Substitutions in a minibinder against the ATP synthase epsilon chain

The target is the ATP synthase epsilon chain from Dictyoglomus.

Target sequence: MKRETSSKRLYLELSTPTKMVFRGFVDGVSVPIEDGMVGILPGHVNTLARVVPGIIKAKSGNRIIFLMVSEGFMEVAKDKVYIITEYGELGEKLNEEELKKEETELKNRLNQAQNYREREELRKSLLLNYLKQKALKLSQSVTYSTK

Starting binder sequence: MTDEELLKAMQETIQAMLKELLEIISNGEGSEEEVKRLFRQARQEARRLVRLQLRVRRRRRRRR

Here is the predicted structure of the unmutated complex.
């Protein structure tokens, strides 16, 4: 017998111009917005906010989900959280070797770059690389606890 | 127009919509209703892109 419970949950959706990064139901989510971190639970008031680069943390049962994001926008309404960012990724999908290789390449390019715009783009890329590594580390450090 | 060209065109459209939305928010020029409308449009286009990507993947997997 299929039973639909009226548990208080959020629908969370994170997308970028290139893909759907995450969609699903969660118990709560914290999102980096321009005023700081905002915690969203079912019943949260209608909210529109600018998302800043950082880490999204969502809880779904015993699972904790970490996402990294760049700049974007968030809408909260009717227990639905919609986020669109220029870049985003699920922390657990990231590869440490690839991220460290990327970091080395970006640092080398920054060392050699003299153009102001190129240097600014490289610094932005390094910030995103740092956030990717942080999201991966957080995802790996989460352990199932029976406590 | 190839599927890859269509995907790229849709990606560029969504990137432009997001950039415009962020500019409106930063400048404080848009009304809340205009911001909500643009956000919903960008979201709908992103959903269409995902559907197209899945269709393209299925065509590439079907070899015969």
């Amino acid at each position: 017998m299929k039973r639909e419970t009226s548990s208080k949950r959020l629908y969370l959706e994170l997308s970028t111009p290139t893909k759907m990064v995450f969609r699903g139901f969660v118990d709560g989510v914290s999102v980096p917005i321009e005023d700081g971190m905002v915690g969203i639970l079912p019943g949260h008031v209608n909210t529109l906010a600018r998302v800043v680069p950082g880490i999204i943390k969502a809880k779904s049962g015993n699972r904790i989900i970490f996402l990294m994001v760049s700049e974007g926008f968030m809408e909260v309404a009717k227990d639905k959280v919609y986020i669109i960012t220029e870049y985003g990724e699920l922390g657990e999908k990231l590869n440490e070797e690839e991220l460290k290789k990327e970091e080395t390449e970006l640092k080398n390019r920054l060392n050699q770059a003299q153009n102001y715009r190129e240097r600014e783009e490289l610094r932005k890329s390094l910030l995103l690389n740092y956030l990717k590594q942080k999201a991966l580390k957080l995802s790996q450090s989460v352990t199932y606890s029976t406590k | 127009m190839t599927d890859e060209e269509l995907l790229k065109a849709m990606q560029e459209t969504i990137q432009a919509m997001l950039k415009e939305l962020l500019e409106i928010i930063s400048n404080g020029e848009g009304s809340e209703e205009e911001v909500k409308r643009l956000f919903r449009q960008a979201r709908q286009e992103a959903r269409r892109l995902v559907r197209l990507q899945l269709r393209v993947r299925r065509r590439r997997r079907r070899r015969r």

All structures and binding effects described here are computed predictions, not experimental results.

What happens when the binder takes Leu18Asn + Leu22Met in its first helix, along with Arg43Met in its second?

Prediction: The combination is damaging, and the starting design remains the parent sequence, the one on which the next mutant is built. Neither binder can be placed reliably on the target, so contacts cannot explain the difference.

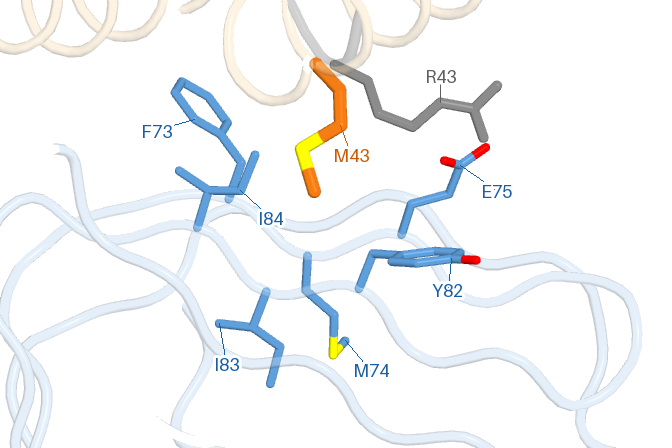
Arg43Met near target Phe73, Glu75, Tyr82 and Ile84, with the old binder overlaid on the new pose, the old side chain gray, the new one orange and target residues blue. These views use one predicted model apiece and draw its polar contacts as dashes; the description keeps to bonds found in a majority of the models.

How does Gln53His, in the binder's second helix, fare?

Prediction: Exchanging this amide for an imidazole ring is damaging. The binding position is uncertain with either residue, and the parent sequence keeps its glutamine.

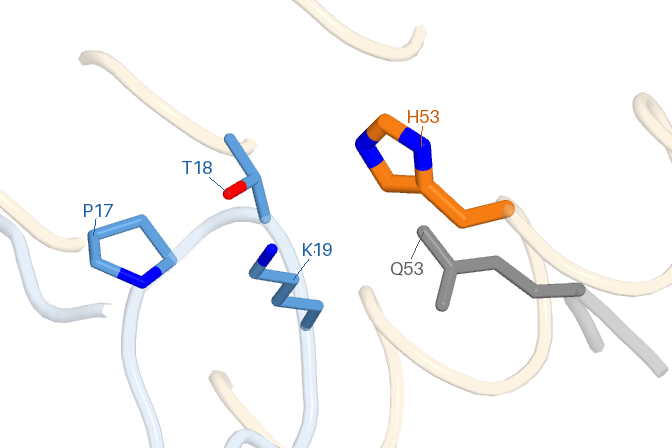
Gln53His with target Pro17, Thr18 and Lys19.

What does Leu22Arg do in the first helix?

Prediction: It is damaging and is dropped. A hydrophobic side chain becomes long and positively charged, but without a dependable pose there is no telling what either one meets.

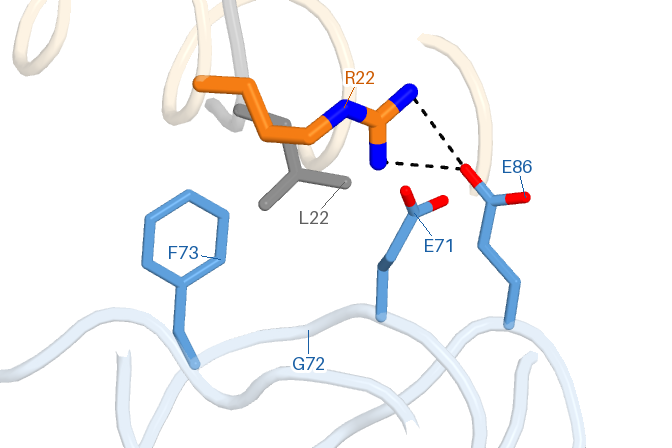
Leu22Arg with target Glu71, Gly72, Phe73 and Glu86.

Suppose the second helix takes Lys36Trp. What follows?

Prediction: This mutant is damaging too. Trading a flexible, charged side chain for a broad aromatic one leaves the binder's placement unresolved, and the lysine stays.

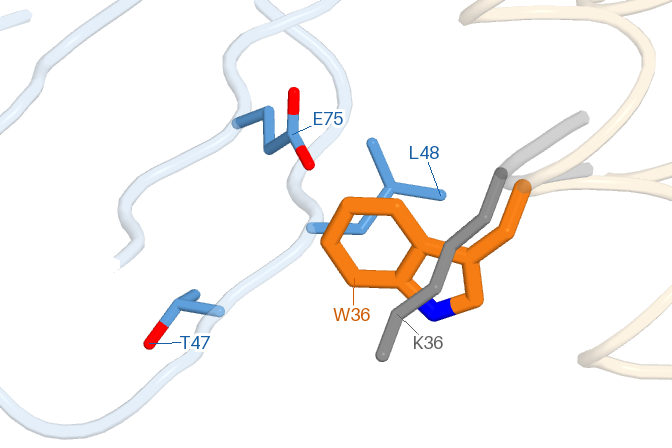
Lys36Trp with target Thr47, Leu48 and Glu75.

What about Arg47Gln + Leu49Tyr + Gln53Leu, all in the second helix?

Prediction: Together they are damaging, and none is kept. The helix loses a positive charge and gains an aromatic ring, yet no trustworthy interface emerges, and the effect cannot be assigned to one substitution.

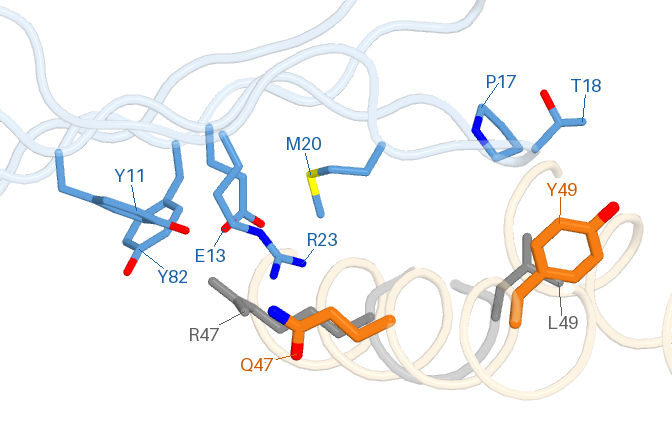
Arg47Gln + Leu49Tyr with target Glu13, Pro17, Thr18, Met20 and Arg23.

How does the first helix respond to Ile14Asp?

Prediction: The substitution is damaging, so isoleucine remains. Aspartate is generally a poor fit for the middle of a helix and is costly to bury. That may matter here, though there are no reliable contacts to consult.

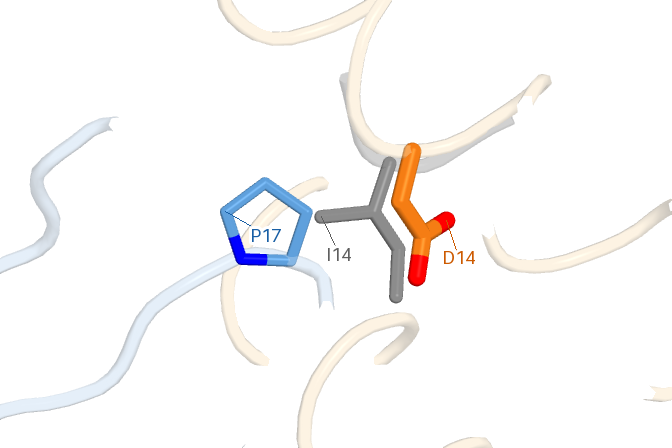
Ile14Asp with target Pro17.

What comes of Leu18Ala + Leu22Pro + Ile25Gln, along one face of the first helix?

Prediction: The set is damaging and is discarded. It removes three large hydrophobic side chains and introduces a proline, which interrupts helical hydrogen bonding. A less stable fold is plausible, but neither binder has a settled pose.

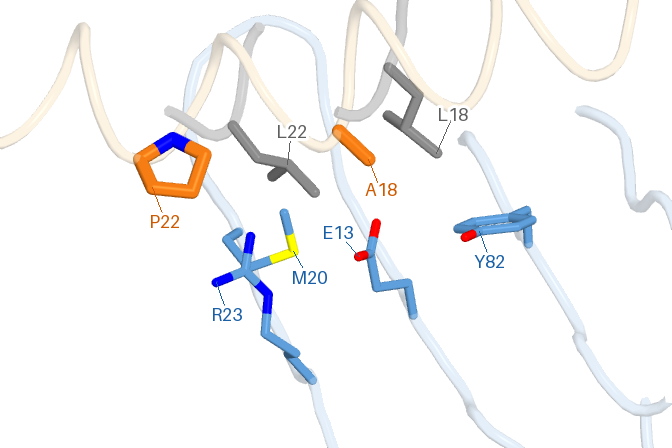
Leu18Ala + Leu22Pro with target Glu13, Met20, Arg23 and Tyr82, the old binder overlaid on the new pose.

And Leu18Tyr alone, in the same helix?

Prediction: Tyrosine is damaging here, and leucine is retained. The larger ring and its hydroxyl bring no well-defined binding mode, so the structural cause is unknown.

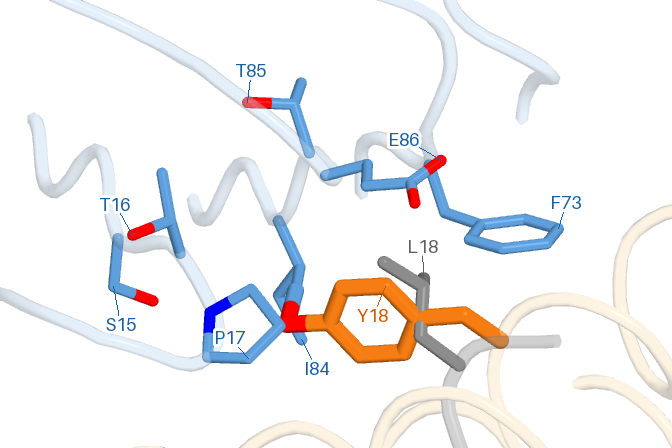
Leu18Tyr with target Pro17, Phe73, Ile84, Thr85 and Glu86.

Where does Ile14Leu + Gln15Ile + Leu22Ala leave the binder?

Prediction: This redistribution of hydrophobic bulk along the first helix is damaging. Placement on the target is still uncertain, and the parent sequence is unchanged.

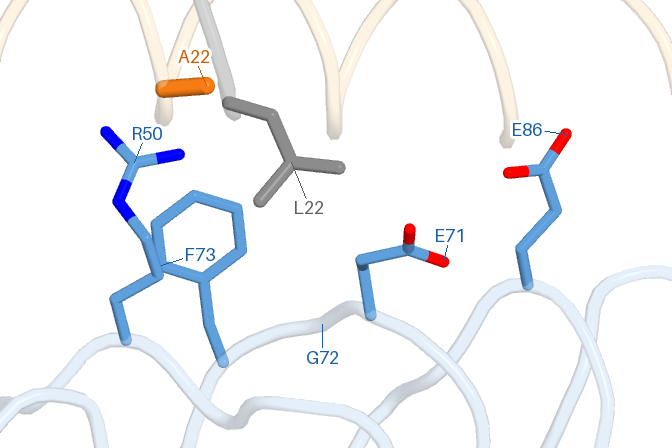
Leu22Ala with target Arg50, Glu71, Gly72, Phe73 and Glu86.

What is the effect of Leu49Arg, in the second helix?

Prediction: It is strongly advantageous, and this mutant becomes the parent sequence. A binder that had no definite position now adopts a credible one, with its Arg49 hydrogen bonding to the backbone of target Thr18, in a loop. Arginine carries hydrogen-bond donors at the end of a long side chain, well suited to reaching exposed backbone carbonyls, whereas the leucine side chain has none. The substitution stands alone, so the gain belongs to it, probably because it anchors the helix to this loop.

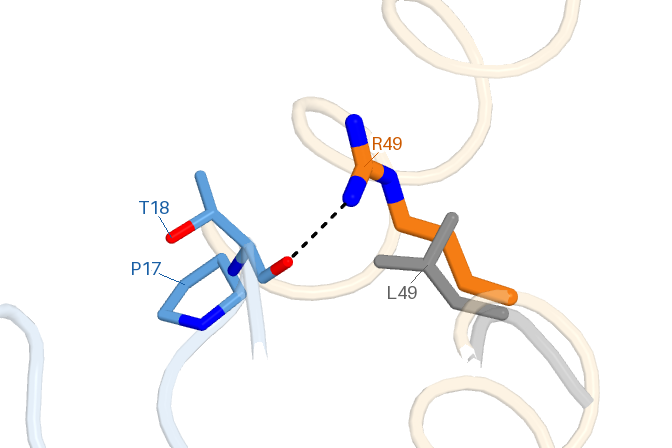
Leu49Arg with target Pro17 and Thr18.

How does the new parent sequence take Ile25Val + Gln44Lys + Arg47His, spread across both helices?

Prediction: The combination is advantageous, and all three are carried forward. In the first helix, Ile25 lies against target Ala49 and Phe73, while the smaller valine keeps only Phe73. Binder position 44 has no lasting contact with the target before or after. Binder Arg47 forms a salt bridge with target Glu13 but also sits near the positive charge of target Arg23. Histidine instead hydrogen bonds to Glu13 and rests against it, which may preserve the partnership while easing repulsion.

Elsewhere, binder Arg49 shifts its hydrogen bonding to the backbone of target Thr16 and Pro17 and now leans on Thr18. Binder Leu18 loses target Gly72, and binder Val50 loses target Lys19. No single substitution can be credited with the gain.

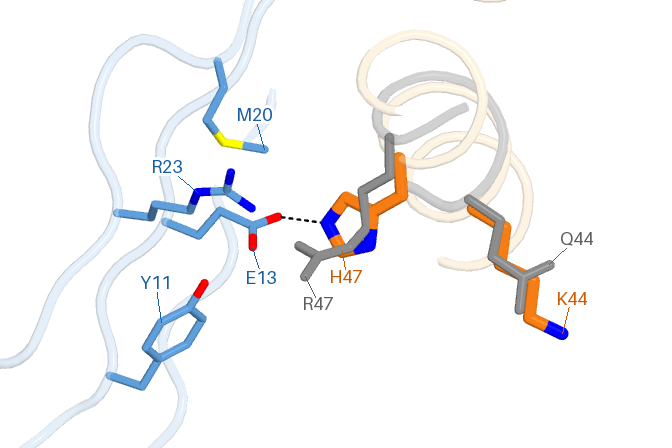
Arg47His + Gln44Lys with target Tyr11, Glu13, Met20 and Arg23.

What does Ala42Leu do in the second helix?

Prediction: Leucine is advantageous and joins the parent sequence. Alanine only grazes target Ile84, on a strand, whereas leucine reaches far enough to pack against it, probably filling a gap between hydrophobic surfaces. Other contacts adjust as well. Target Leu48 now meets binder Glu32 and Lys36 in place of Val35, binder Leu18 gives up target Ile84, and binder Arg49 regains the backbone of target Thr18 while releasing that of Thr16.

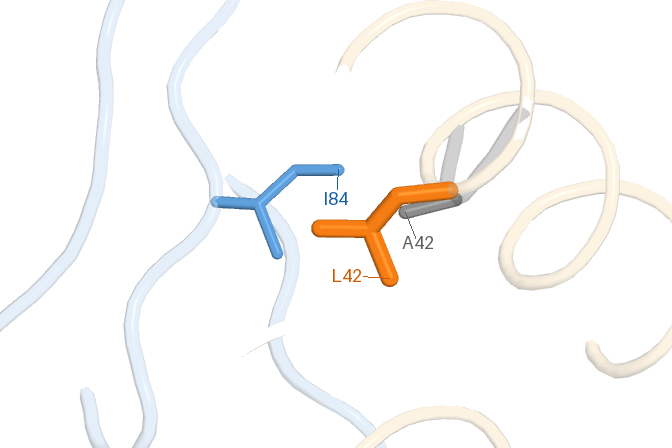
Ala42Leu with target Ile84.

What should we expect from Gln11Met + Leu22Asp + Val25Ile, in the first helix?

Prediction: This mutant is severely damaging and is not kept. Binder position 11 still touches target Pro17 and Thr18, and position 25 still touches target Phe73. The main difference is at position 22, where leucine nestles against target Arg50, Glu71, Gly72 and Phe73, and aspartate offers only a salt bridge to Arg50. Binder Leu18 also moves from target Thr85 and Glu86 to Phe73, while target Leu48 exchanges binder Glu32 for Val35 and Phe39. A reasonable inference is that the new charge pair cannot repay the lost packing, although the aspartate is not tested alone.

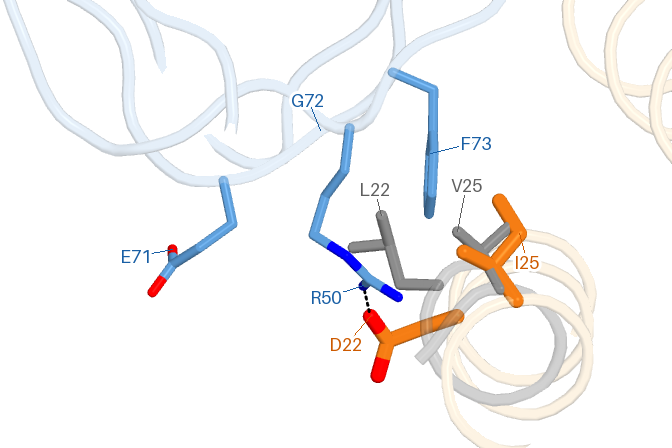
Leu22Asp + Val25Ile with target Arg50, Glu71, Gly72 and Phe73.

How about Leu22His + Ser26Asn + Phe39Tyr, which alters both helices?

Prediction: The result is highly damaging, and the parent sequence stands. In the parent, Leu22 covers the patch just described, Ser26 hydrogen bonds to target Arg50, and Phe39 sits among target Phe73, Glu75, Tyr82 and Ile84. The mutant can no longer be positioned with confidence. A polar ring at 22 or an added hydroxyl at 39 could disturb these packed sites, but the three effects cannot be separated.

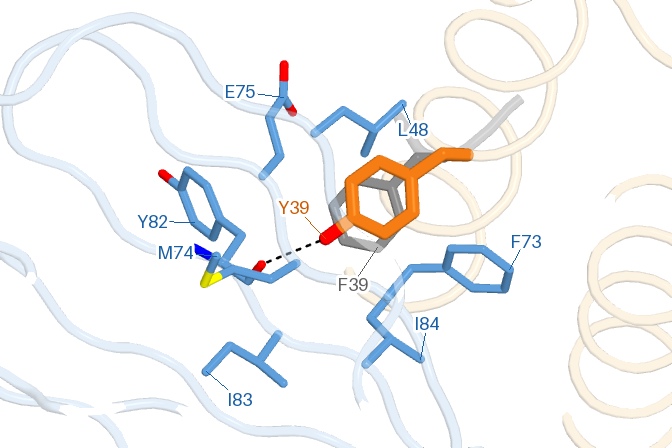
Phe39Tyr with target Leu48, Phe73, Glu75, Tyr82 and Ile84.

What happens with Ser26Ala by itself, in the first helix?

Prediction: Alanine is tolerated, leaving the outcome essentially unchanged, and the parent sequence keeps serine. Removing the hydroxyl removes the hydrogen bond to target Arg50, and binder Lys36 also loses touch with target Leu48. That bond apparently contributes little, or alanine's preference for helices makes up for it.

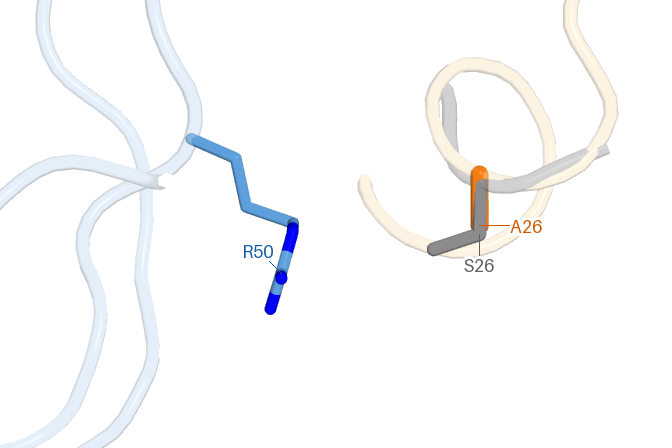
Ser26Ala with target Arg50.

And what does Arg49Ile do in the second helix?

Prediction: It is strongly damaging, so arginine stays. The hydrogen bond to the backbone of target Thr18 disappears, and isoleucine merely brushes target Pro17. Binder Leu22 also loses contact with target Arg50. Like the original leucine, isoleucine is shorter than arginine and has no side-chain donor, which supports the idea that this loop calls for both reach and hydrogen bonding.

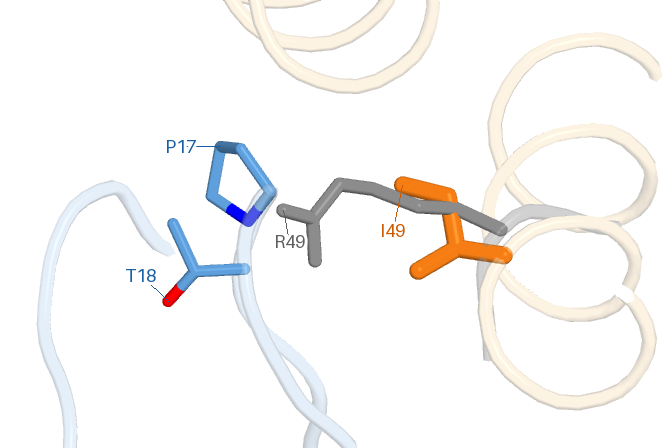
Arg49Ile with target Pro17 and Thr18.

The best design overall carries Ile25Val + Ala42Leu + Gln44Lys + Arg47His + Leu49Arg. It is predicted to be far better than the start and has a confidently modelled interface.

Final binder sequence: MTDEELLKAMQETIQAMLKELLEIVSNGEGSEEEVKRLFRQLRKEAHRRVRLQLRVRRRRRRRR

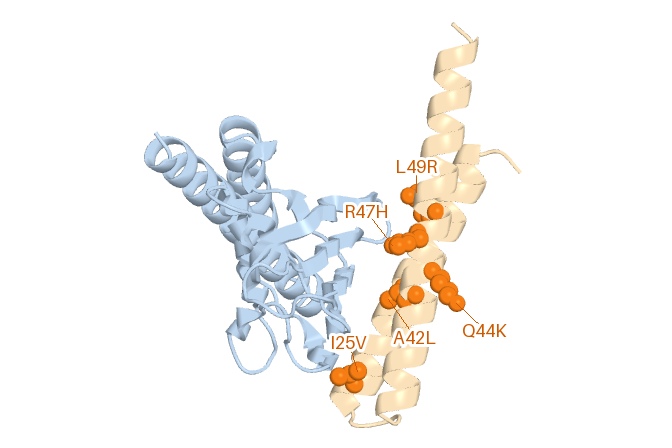
The whole final complex, with the target pale blue, the binder pale orange and side chains that differ from the start as orange spheres.

What, then, does this target want from a binder? The predictions most clearly favor arginine at binder position 49, bonding to the backbone of the target loop around Thr18. They also favor hydrophobic cover for the target's strands: leucine at binder position 42 against Ile84, with binder Leu21, Leu22, Val25, Val35 and Phe39 gathered around target Phe73. Of these packing residues, only Leu42 has its benefit isolated in a well-defined complex. Histidine at binder position 47 appears to suit target Glu13 without placing a full positive charge beside target Arg23, though that evidence comes from a combined mutant. Binder position 26 accepts either serine or alanine.

The predictions argue against leucine or isoleucine at binder position 49 and, less directly, against charged or polar replacements for Leu22 and Phe39. A polar contact is best judged by its setting: losing the bond to the target's loop backbone accompanies a large predicted cost, losing the serine's bond to target Arg50 hardly matters, and a new salt bridge to that same arginine does not rescue a mutant that gives up hydrophobic packing.